Substitutions in a nanobody designed against methylmalonyl-CoA epimerase

The starting design was a nanobody modelled with all three CDR loops against methylmalonyl-CoA epimerase.

Target sequence: MKLEHIGIAVKDLAASNELFASLLGRAHYKIEAVESEGVSTSFFMAGESKIELLEASRADSPIAKFIEKRGEGIHHLAFEVEDIEAEMKRLQAEGYRLLNETPKRGADNKLICFLHPKSSNGVLVELCQSIKD

Starting design: QVQLVETGGGLVQPGGSLRLSCAASGFTFSSNWMGWARQVPGKGLEWVSYIGPKGTTYYQDSVKGRFTISRDNAKSTVYLQMNSLKPEDTAVYYCATERWTSGYGPYEDSWGQGTQVTVSS

The predicted pose of the binder on its target:
Amino acid sequence: MKLEHIGIAVKDLAASNELFASLLGRAHYKIEAVESEGVSTSFFMAGESKIELLEASRADSPIAKFIEKRGEGIHHLAFEVEDIEAEMKRLQAEGYRLLNETPKRGADNKLICFLHPKSSNGVLVELCQSIKD
Amino acid sequence: QVQLVETGGGLVQPGGSLRLSCAASGFTFSSNWMGWARQVPGKGLEWVSYIGPKGTTYYQDSVKGRFTISRDNAKSTVYLQMNSLKPEDTAVYYCATERWTSGYGPYEDSWGQGTQVTVSS
């Protein structure tokens, strides 16, 4: 598996888009709503990995609650896998607790699954697999 | 209010069996992960087993093959069948639910009052 993206919780997507465009030397290439999480997400390339800026689109979004408790900052890590169901079975057999019993659709045309943060030093970890059209 | 009430604890000889039950209320039971944790006196809590809404199960290595978690969504009840009990299994056993409002969080958990299991050596 390889690092696919880092998700970063931000208060103001437009301001942070300008900040990260300057920092990375290129603008975001897409903004996508993730309604199930109540966020708007900006996508930046950073080499073969991505930076995803996450702005809450509603007050009950987990991103709004994250910022309330911890401020802006890194929210989760995502690792790309070639076969998410096989990786889920392997990780379950090794004693990692998964938050999903089956993969679900996420942003950026991915199937995703989350690991319980207690399995990963308090870090929310996502597994993701590209969906073929 | 989330309420979790454990029953079925007691004193048993090594090699014996007990079945723990946990009656749950105050949330949508059928949509949430349920589990058991235990606390050996003087030590922290350790998880024992979890079961998902669709029946996916997880077991701590020390209990695999001896303990079986199950659920009855119609009764809003989770069970832990404990076989081949060892003195090391002596603990207060807690029923738990771990709920995520979405994939990004936040994490919310609730615990019962616990039931004592004593395996006399």

Binder Trp33 (CDR1) and CDR2 lay along a target loop around Arg97 to Glu101, while CDR3 reached Glu37, Pro62 and His116. All structures and binding changes were computed from models of each complex, not measured. Numbering is sequential along each chain. Substituted residues are the binder's, and the residues they contact are the target's.

(1) This candidate had alanine in place of Lys54 (CDR2), which contacted Glu101 and Thr102, and tryptophan in place of Glu98 (CDR3), which formed a salt bridge with Arg97 and hydrogen-bonded to His116. The pair was predicted to strengthen binding greatly and was carried forward. Ala54 kept a backbone hydrogen bond to Glu101, and Trp98 lay against Arg97 and His116. An aromatic face may suit those flat side chains, although neither substitution was tested alone.

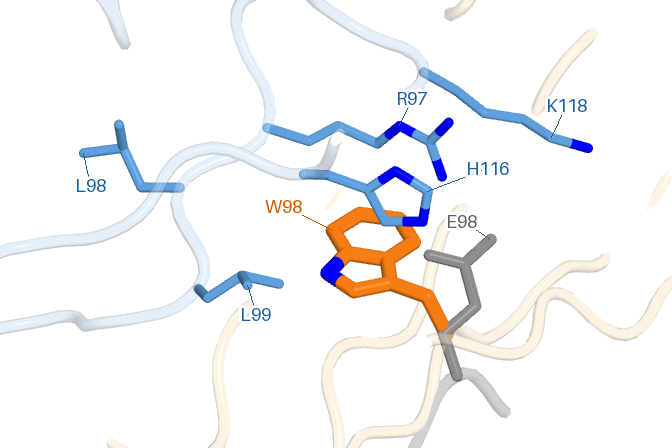
Tryptophan (orange) in place of Glu98 (gray), with target residues including Arg97 and His116 in blue. Each close-up shows one of several predicted models, with close polar atoms joined by dashes; only those that persist from model to model count as bonds in the text.

(2) Glutamine in place of Gly52 and serine in place of Thr57 altered CDR2 residues that only grazed Glu101 and Gln92, respectively. Predicted recognition of the target was far poorer than in the running best. Gln52 met Glu101, but binder Gly55 lost its backbone hydrogen bond there, suggesting that added bulk displaced the loop.

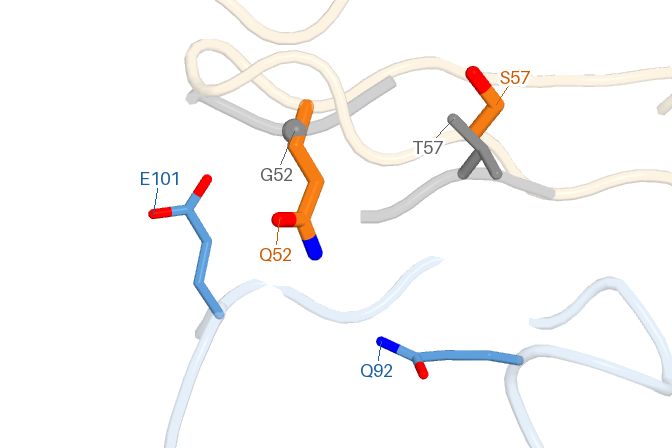
Glutamine in place of Gly52 and serine in place of Thr57, with target Gln92 and Glu101.

(3) Leucine in place of Tyr50 (CDR2) came with serine in place of Gly105 (CDR3). The tyrosine had touched Arg97 and hydrogen-bonded to the backbone of Gly95 and Tyr96, while the glycine skimmed Pro62. In the model, this binder badly underperformed the running best. Leu50 still met Arg97 but had no hydroxyl for those bonds; either substitution could have been responsible.

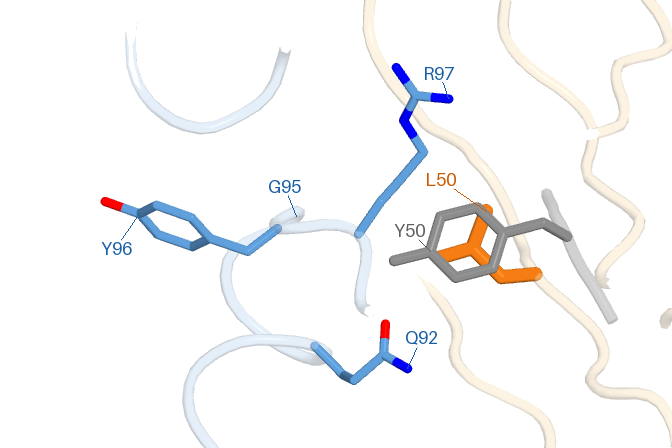
Leucine in place of Tyr50, with target Gly95, Tyr96 and Arg97.

(4) This candidate had leucine in place of Ala54 and, in CDR3, isoleucine in place of Gly103 and serine in place of Pro106. The old residues made backbone hydrogen bonds to Glu101 and Glu37 and touched Lys65, respectively. The changes rendered the binder stickier in the prediction and were retained. Leu54 and Ile103 kept those bonds and added nonpolar contact, Ile103 with Glu37 and Gly106, while Ser106 only brushed Pro62. The extra buried surface may explain the joint gain.

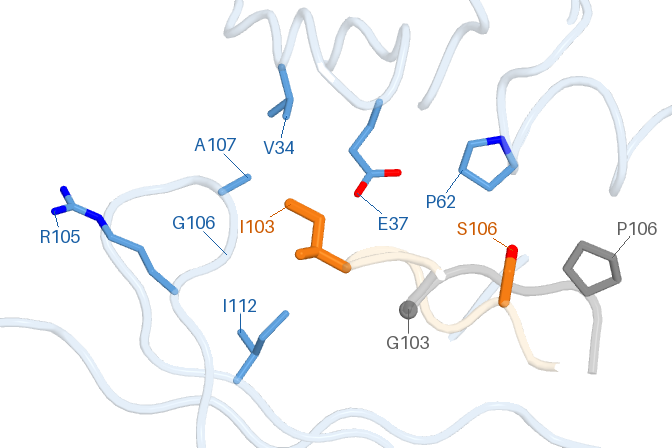
Isoleucine in place of Gly103 and serine in place of Pro106, with target Glu37, Pro62 and Gly106.

(5) Asparagine in place of Gly55 came with methionine in place of Ile103 and valine in place of Tyr104. Gly55 had hydrogen-bonded to Glu101, Ile103 had met Glu37 and Gly106, and Tyr104 had covered Glu37, Val39 and Pro62. In silico, the expected affinity fell. Asn55 lost the bond, Met103 left Gly106, and Val104 reached only Pro62 and His75, so each may have contributed.

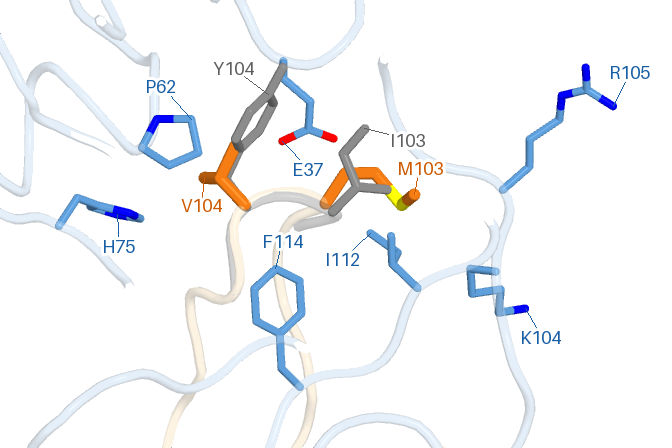
Valine in place of Tyr104 and methionine in place of Ile103, with target Glu37, Pro62 and His75.

(6) This candidate had glutamate in place of Tyr50, isoleucine in place of Gly105 and histidine in place of Asp109 (CDR3). Tyr50 had bonded to the target backbone, Gly105 had grazed Leu99, Phe114 and Leu124, and Asp109 had hydrogen-bonded to His116. The combination probably impaired binding severely, according to the model. Glu50 formed a salt bridge with Arg97 and Ile105 pressed against the hydrophobic patch, but His109 made no lasting contact. Binder Trp33 lost its hydrogen bonds to the Leu98 and Leu99 backbone, suggesting a shifted fit.

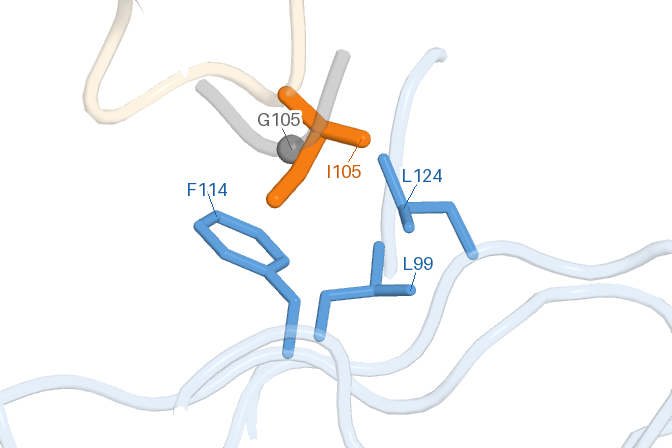
Isoleucine in place of Gly105, with target Leu99, Phe114 and Leu124.

(7) Glutamate in place of Tyr50, the partner of Gly95, Tyr96 and Arg97, was paired with lysine in place of Pro53, which rested against Glu101. Binding was predicted to weaken sharply. Glu50 again paired with Arg97 and Lys53 made a backbone bond to Glu101, but binder Trp33 again lost its hydrogen bonds. A salt bridge seemed a poor exchange for the tyrosine's contacts.

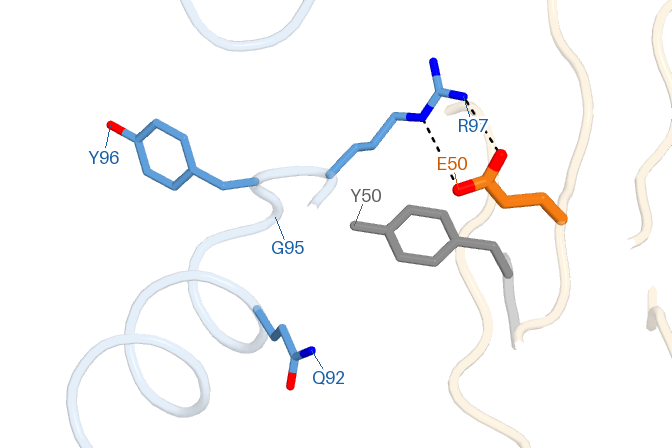
Glutamate in place of Tyr50, with target Gly95, Tyr96 and Arg97.

(8) Arginine in place of Tyr104 alone replaced the ring covering Glu37, Val39 and Pro62. Computed recognition was poorer than in the running best. Arg104 held only Pro62, forming no salt bridge with Glu37, and binder Ile103 lost its bond to that glutamate. The ring probably fitted this partly nonpolar surface better than a flexible, charged chain.

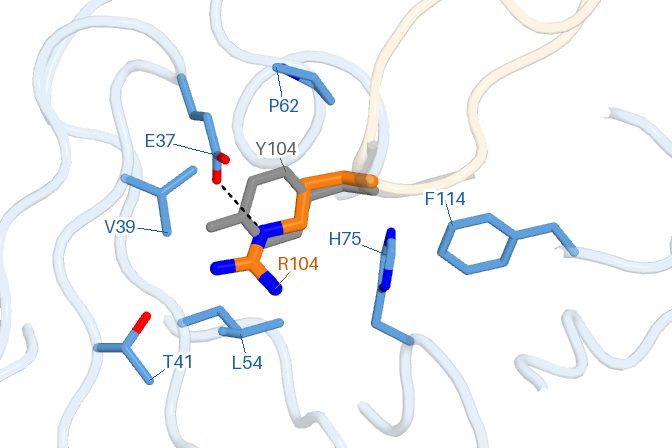
Arginine in place of Tyr104, with target Glu37, Val39 and Pro62.

(9) This candidate had lysine in place of Leu54, which contacted Glu101, and aspartate in place of Trp98, which lay against Arg97 and His116 and hydrogen-bonded to the Leu98 backbone. The modelled binder appeared to fall far short of the running best. It could not be placed reliably on the target, so no contacts explained the result. Lys54 had been tolerated in the starting design, making Asp98 the likelier cause.

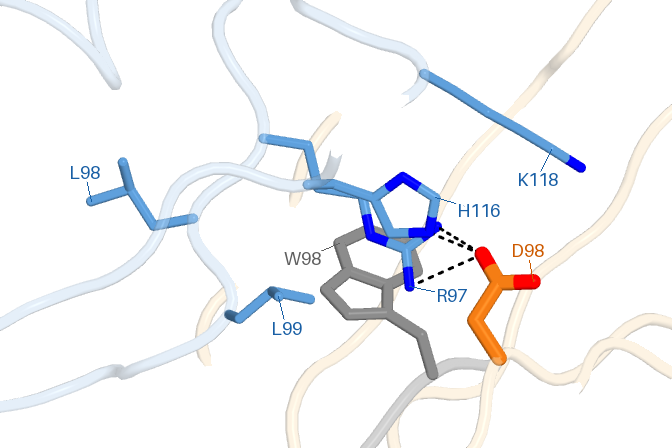
Aspartate in place of Trp98, with target Arg97, Leu98 and His116.

(10) Histidine in place of Tyr104 and tyrosine in place of Gly105 altered the residues facing Glu37, Val39 and Pro62 and the Phe114 patch, respectively. They rendered the binder much less sticky in the prediction. Both new rings made only glancing contact, and binder Ile103 lost its bond to Glu37, suggesting that CDR3 was unseated.

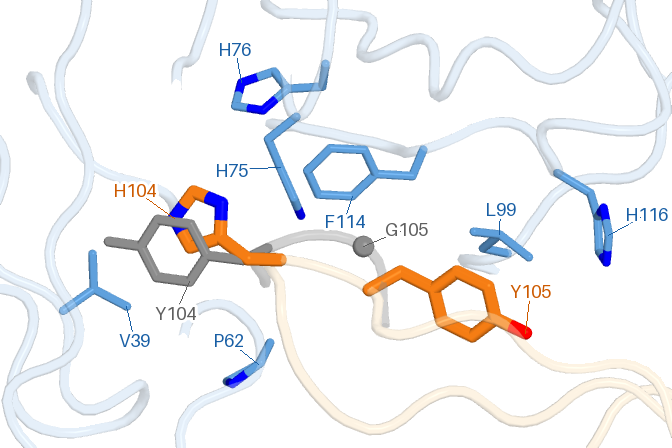
Histidine in place of Tyr104 and tyrosine in place of Gly105, with target Val39, Pro62 and Phe114.

(11) Methionine in place of Gly105 was the only substitution here, at a position lightly touching Leu99, Phe114 and Leu124. In silico, the expected affinity dropped steeply. Met105 reached His75 and Leu124, but binder Ile103 lost its bond to Glu37. The side chain may have forced the loop to rearrange.

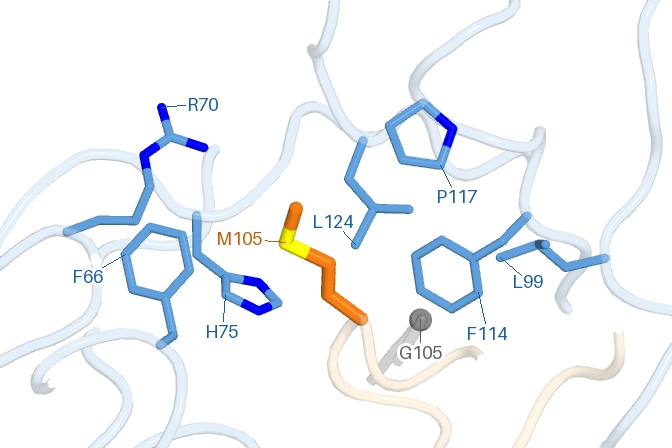
Methionine in place of Gly105, with target His75, Phe114 and Leu124.

(12) Asparagine in place of Trp100 (CDR3) removed a ring that touched target Leu99, Asn100, Lys104 and Phe114. This probably improved binding, by the model's estimate, and the candidate became the running best. The new residue kept contact with Leu99 and hydrogen-bonded to the target's own Asn100, although binder Ser102 lost its bond to Glu37. A compact polar partner may suit this spot better than bulk.

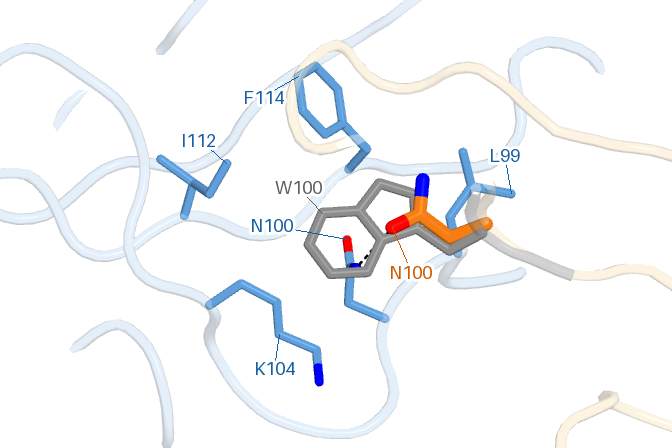
Asparagine in place of Trp100, with target Leu99, Asn100 and Phe114.

(13) This candidate had glutamate in place of Leu54, glutamine in place of Tyr104 and histidine in place of Tyr107 (CDR3). The old residues met Glu101, the Glu37 region, and Leu99, His116 and Pro117, respectively. Binding was predicted to weaken. His107 preserved its contacts, but Gln104 lost Glu37 and Glu54 brought a like charge close to Glu101, both plausible costs.

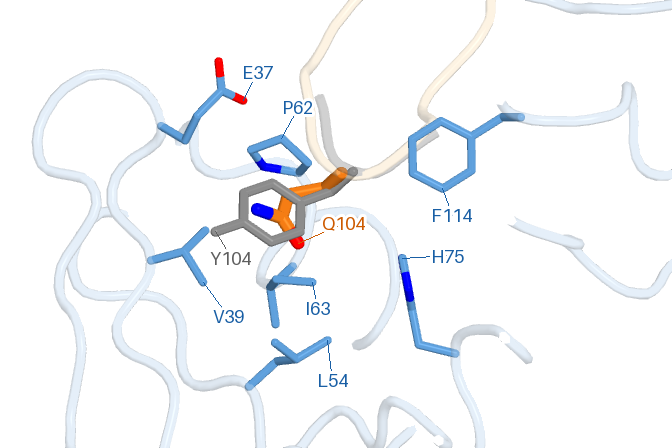
Glutamine in place of Tyr104, with target Glu37, Val39 and Pro62.

(14) Serine in place of Gly105 added a small side chain where the glycine skimmed Leu99, Phe114 and Leu124. Modelled recognition was far poorer than in the running best. Ser105 contacted Phe114 and Leu124, while binder Trp33 lost its bond to Leu99. Since serine and methionine each cost heavily alone, the position probably needed glycine's small size or backbone freedom.

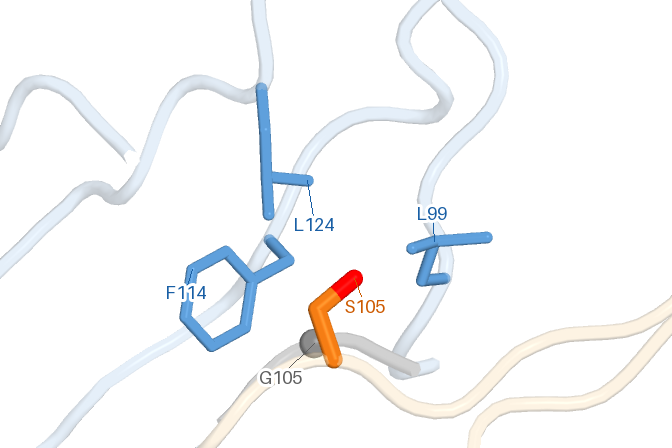
Serine in place of Gly105, with target Leu99, Phe114 and Leu124.

(15) Glutamate in place of Trp98, tryptophan in place of Asn100 and glutamate in place of Asp109 changed the partners of target Arg97, Asn100 and His116. This binder appeared in the model to underperform the running best by far. Glu98 restored the salt bridge, but Trp100 lacked the asparagine's hydrogen bond and Glu109 had no stable partner. Binder Trp33 and framework Trp47 lost Leu98 and Arg97, respectively, suggesting a looser grip on that loop.

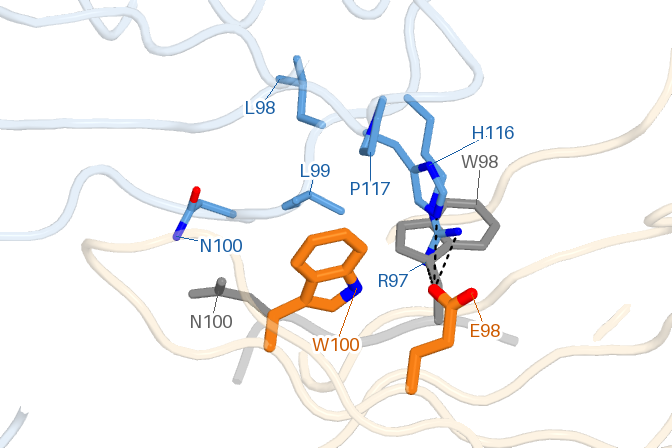
Tryptophan in place of Asn100 and glutamate in place of Trp98, with target Arg97, Asn100 and His116.

(16) Glutamate in place of Trp98, which lay against Arg97 and His116, accompanied arginine in place of Ile103, which met Glu37 and Gly106. The pair rendered the binder far less sticky in the prediction. Arg103 kept Glu37 and bonded to the Arg105 backbone, and Glu98 paired with Arg97. Binder Trp33 and Trp47 lost the same contacts again, suggesting that Trp98 had helped to seat them.

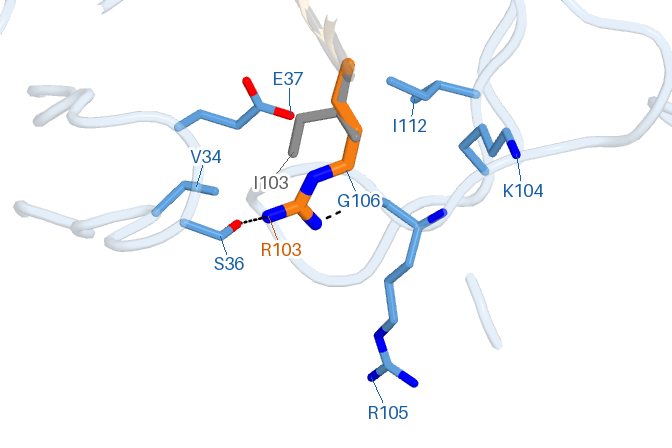
Arginine in place of Ile103, with target Glu37, Arg105 and Gly106.

(17) This candidate had threonine in place of Gly52 and serine in place of Pro53, both grazing Glu101, and serine in place of Tyr107, which covered Leu99, His116 and Pro117. In silico, the expected affinity fell greatly. Thr52 hydrogen-bonded to Glu101, but Ser107 reached only Leu99 and binder Trp33 lost its hydrogen bonds. Crowding in CDR2 and the missing ring could both have contributed.

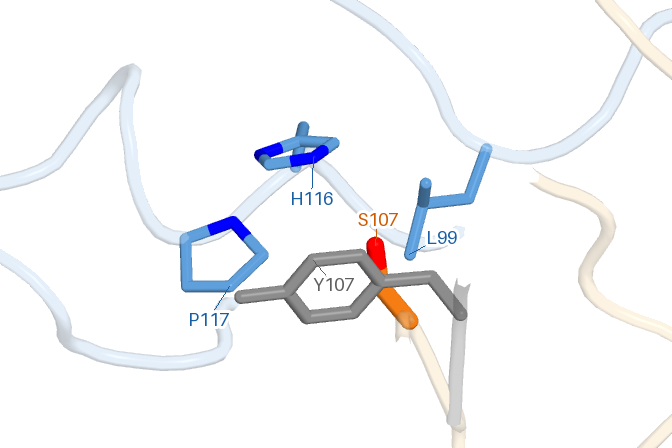
Serine in place of Tyr107, with target Leu99, His116 and Pro117.

Candidate 12 was the best overall, carrying Leu54, Trp98, Asn100, Ile103 and Ser106. Its interface was modelled with confidence, and its predicted binding far exceeded that of the starting design.

Final design: QVQLVETGGGLVQPGGSLRLSCAASGFTFSSNWMGWARQVPGKGLEWVSYIGPLGTTYYQDSVKGRFTISRDNAKSTVYLQMNSLKPEDTAVYYCATWRNTSIYGSYEDSWGQGTQVTVSS

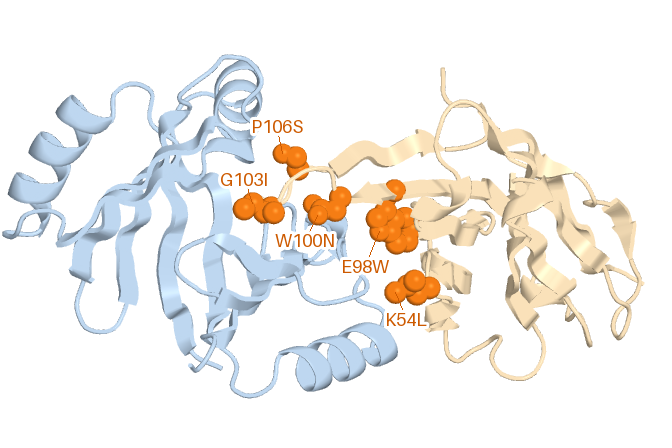
The final complex, with the target pale blue, the binder pale orange and side chains differing from the start as orange spheres.

The predictions favored a binder that gripped the target loop from Gly95 to Glu101 with aromatic rings and hydrogen bonds: binder Trp33 at Leu98 and Leu99, Tyr50 at Gly95 to Arg97, and Trp98 at Arg97 and His116. Binder Leu54, Gly55 and Thr56 held Glu101 through their backbones. In CDR3, the preferred residues were a small polar Asn100 facing target Asn100, nonpolar Ile103 and aromatic Tyr104 near Glu37, and Tyr107 and Asp109 at His116. The clearest things to avoid were a side chain at binder position 105 and loss of the Tyr104 ring. Acids at binder positions 50 or 98 and larger residues at 52 also fared poorly, though only in combinations. New salt bridges or extra contacts were generally not favored when existing hydrogen bonds to the target backbone were lost.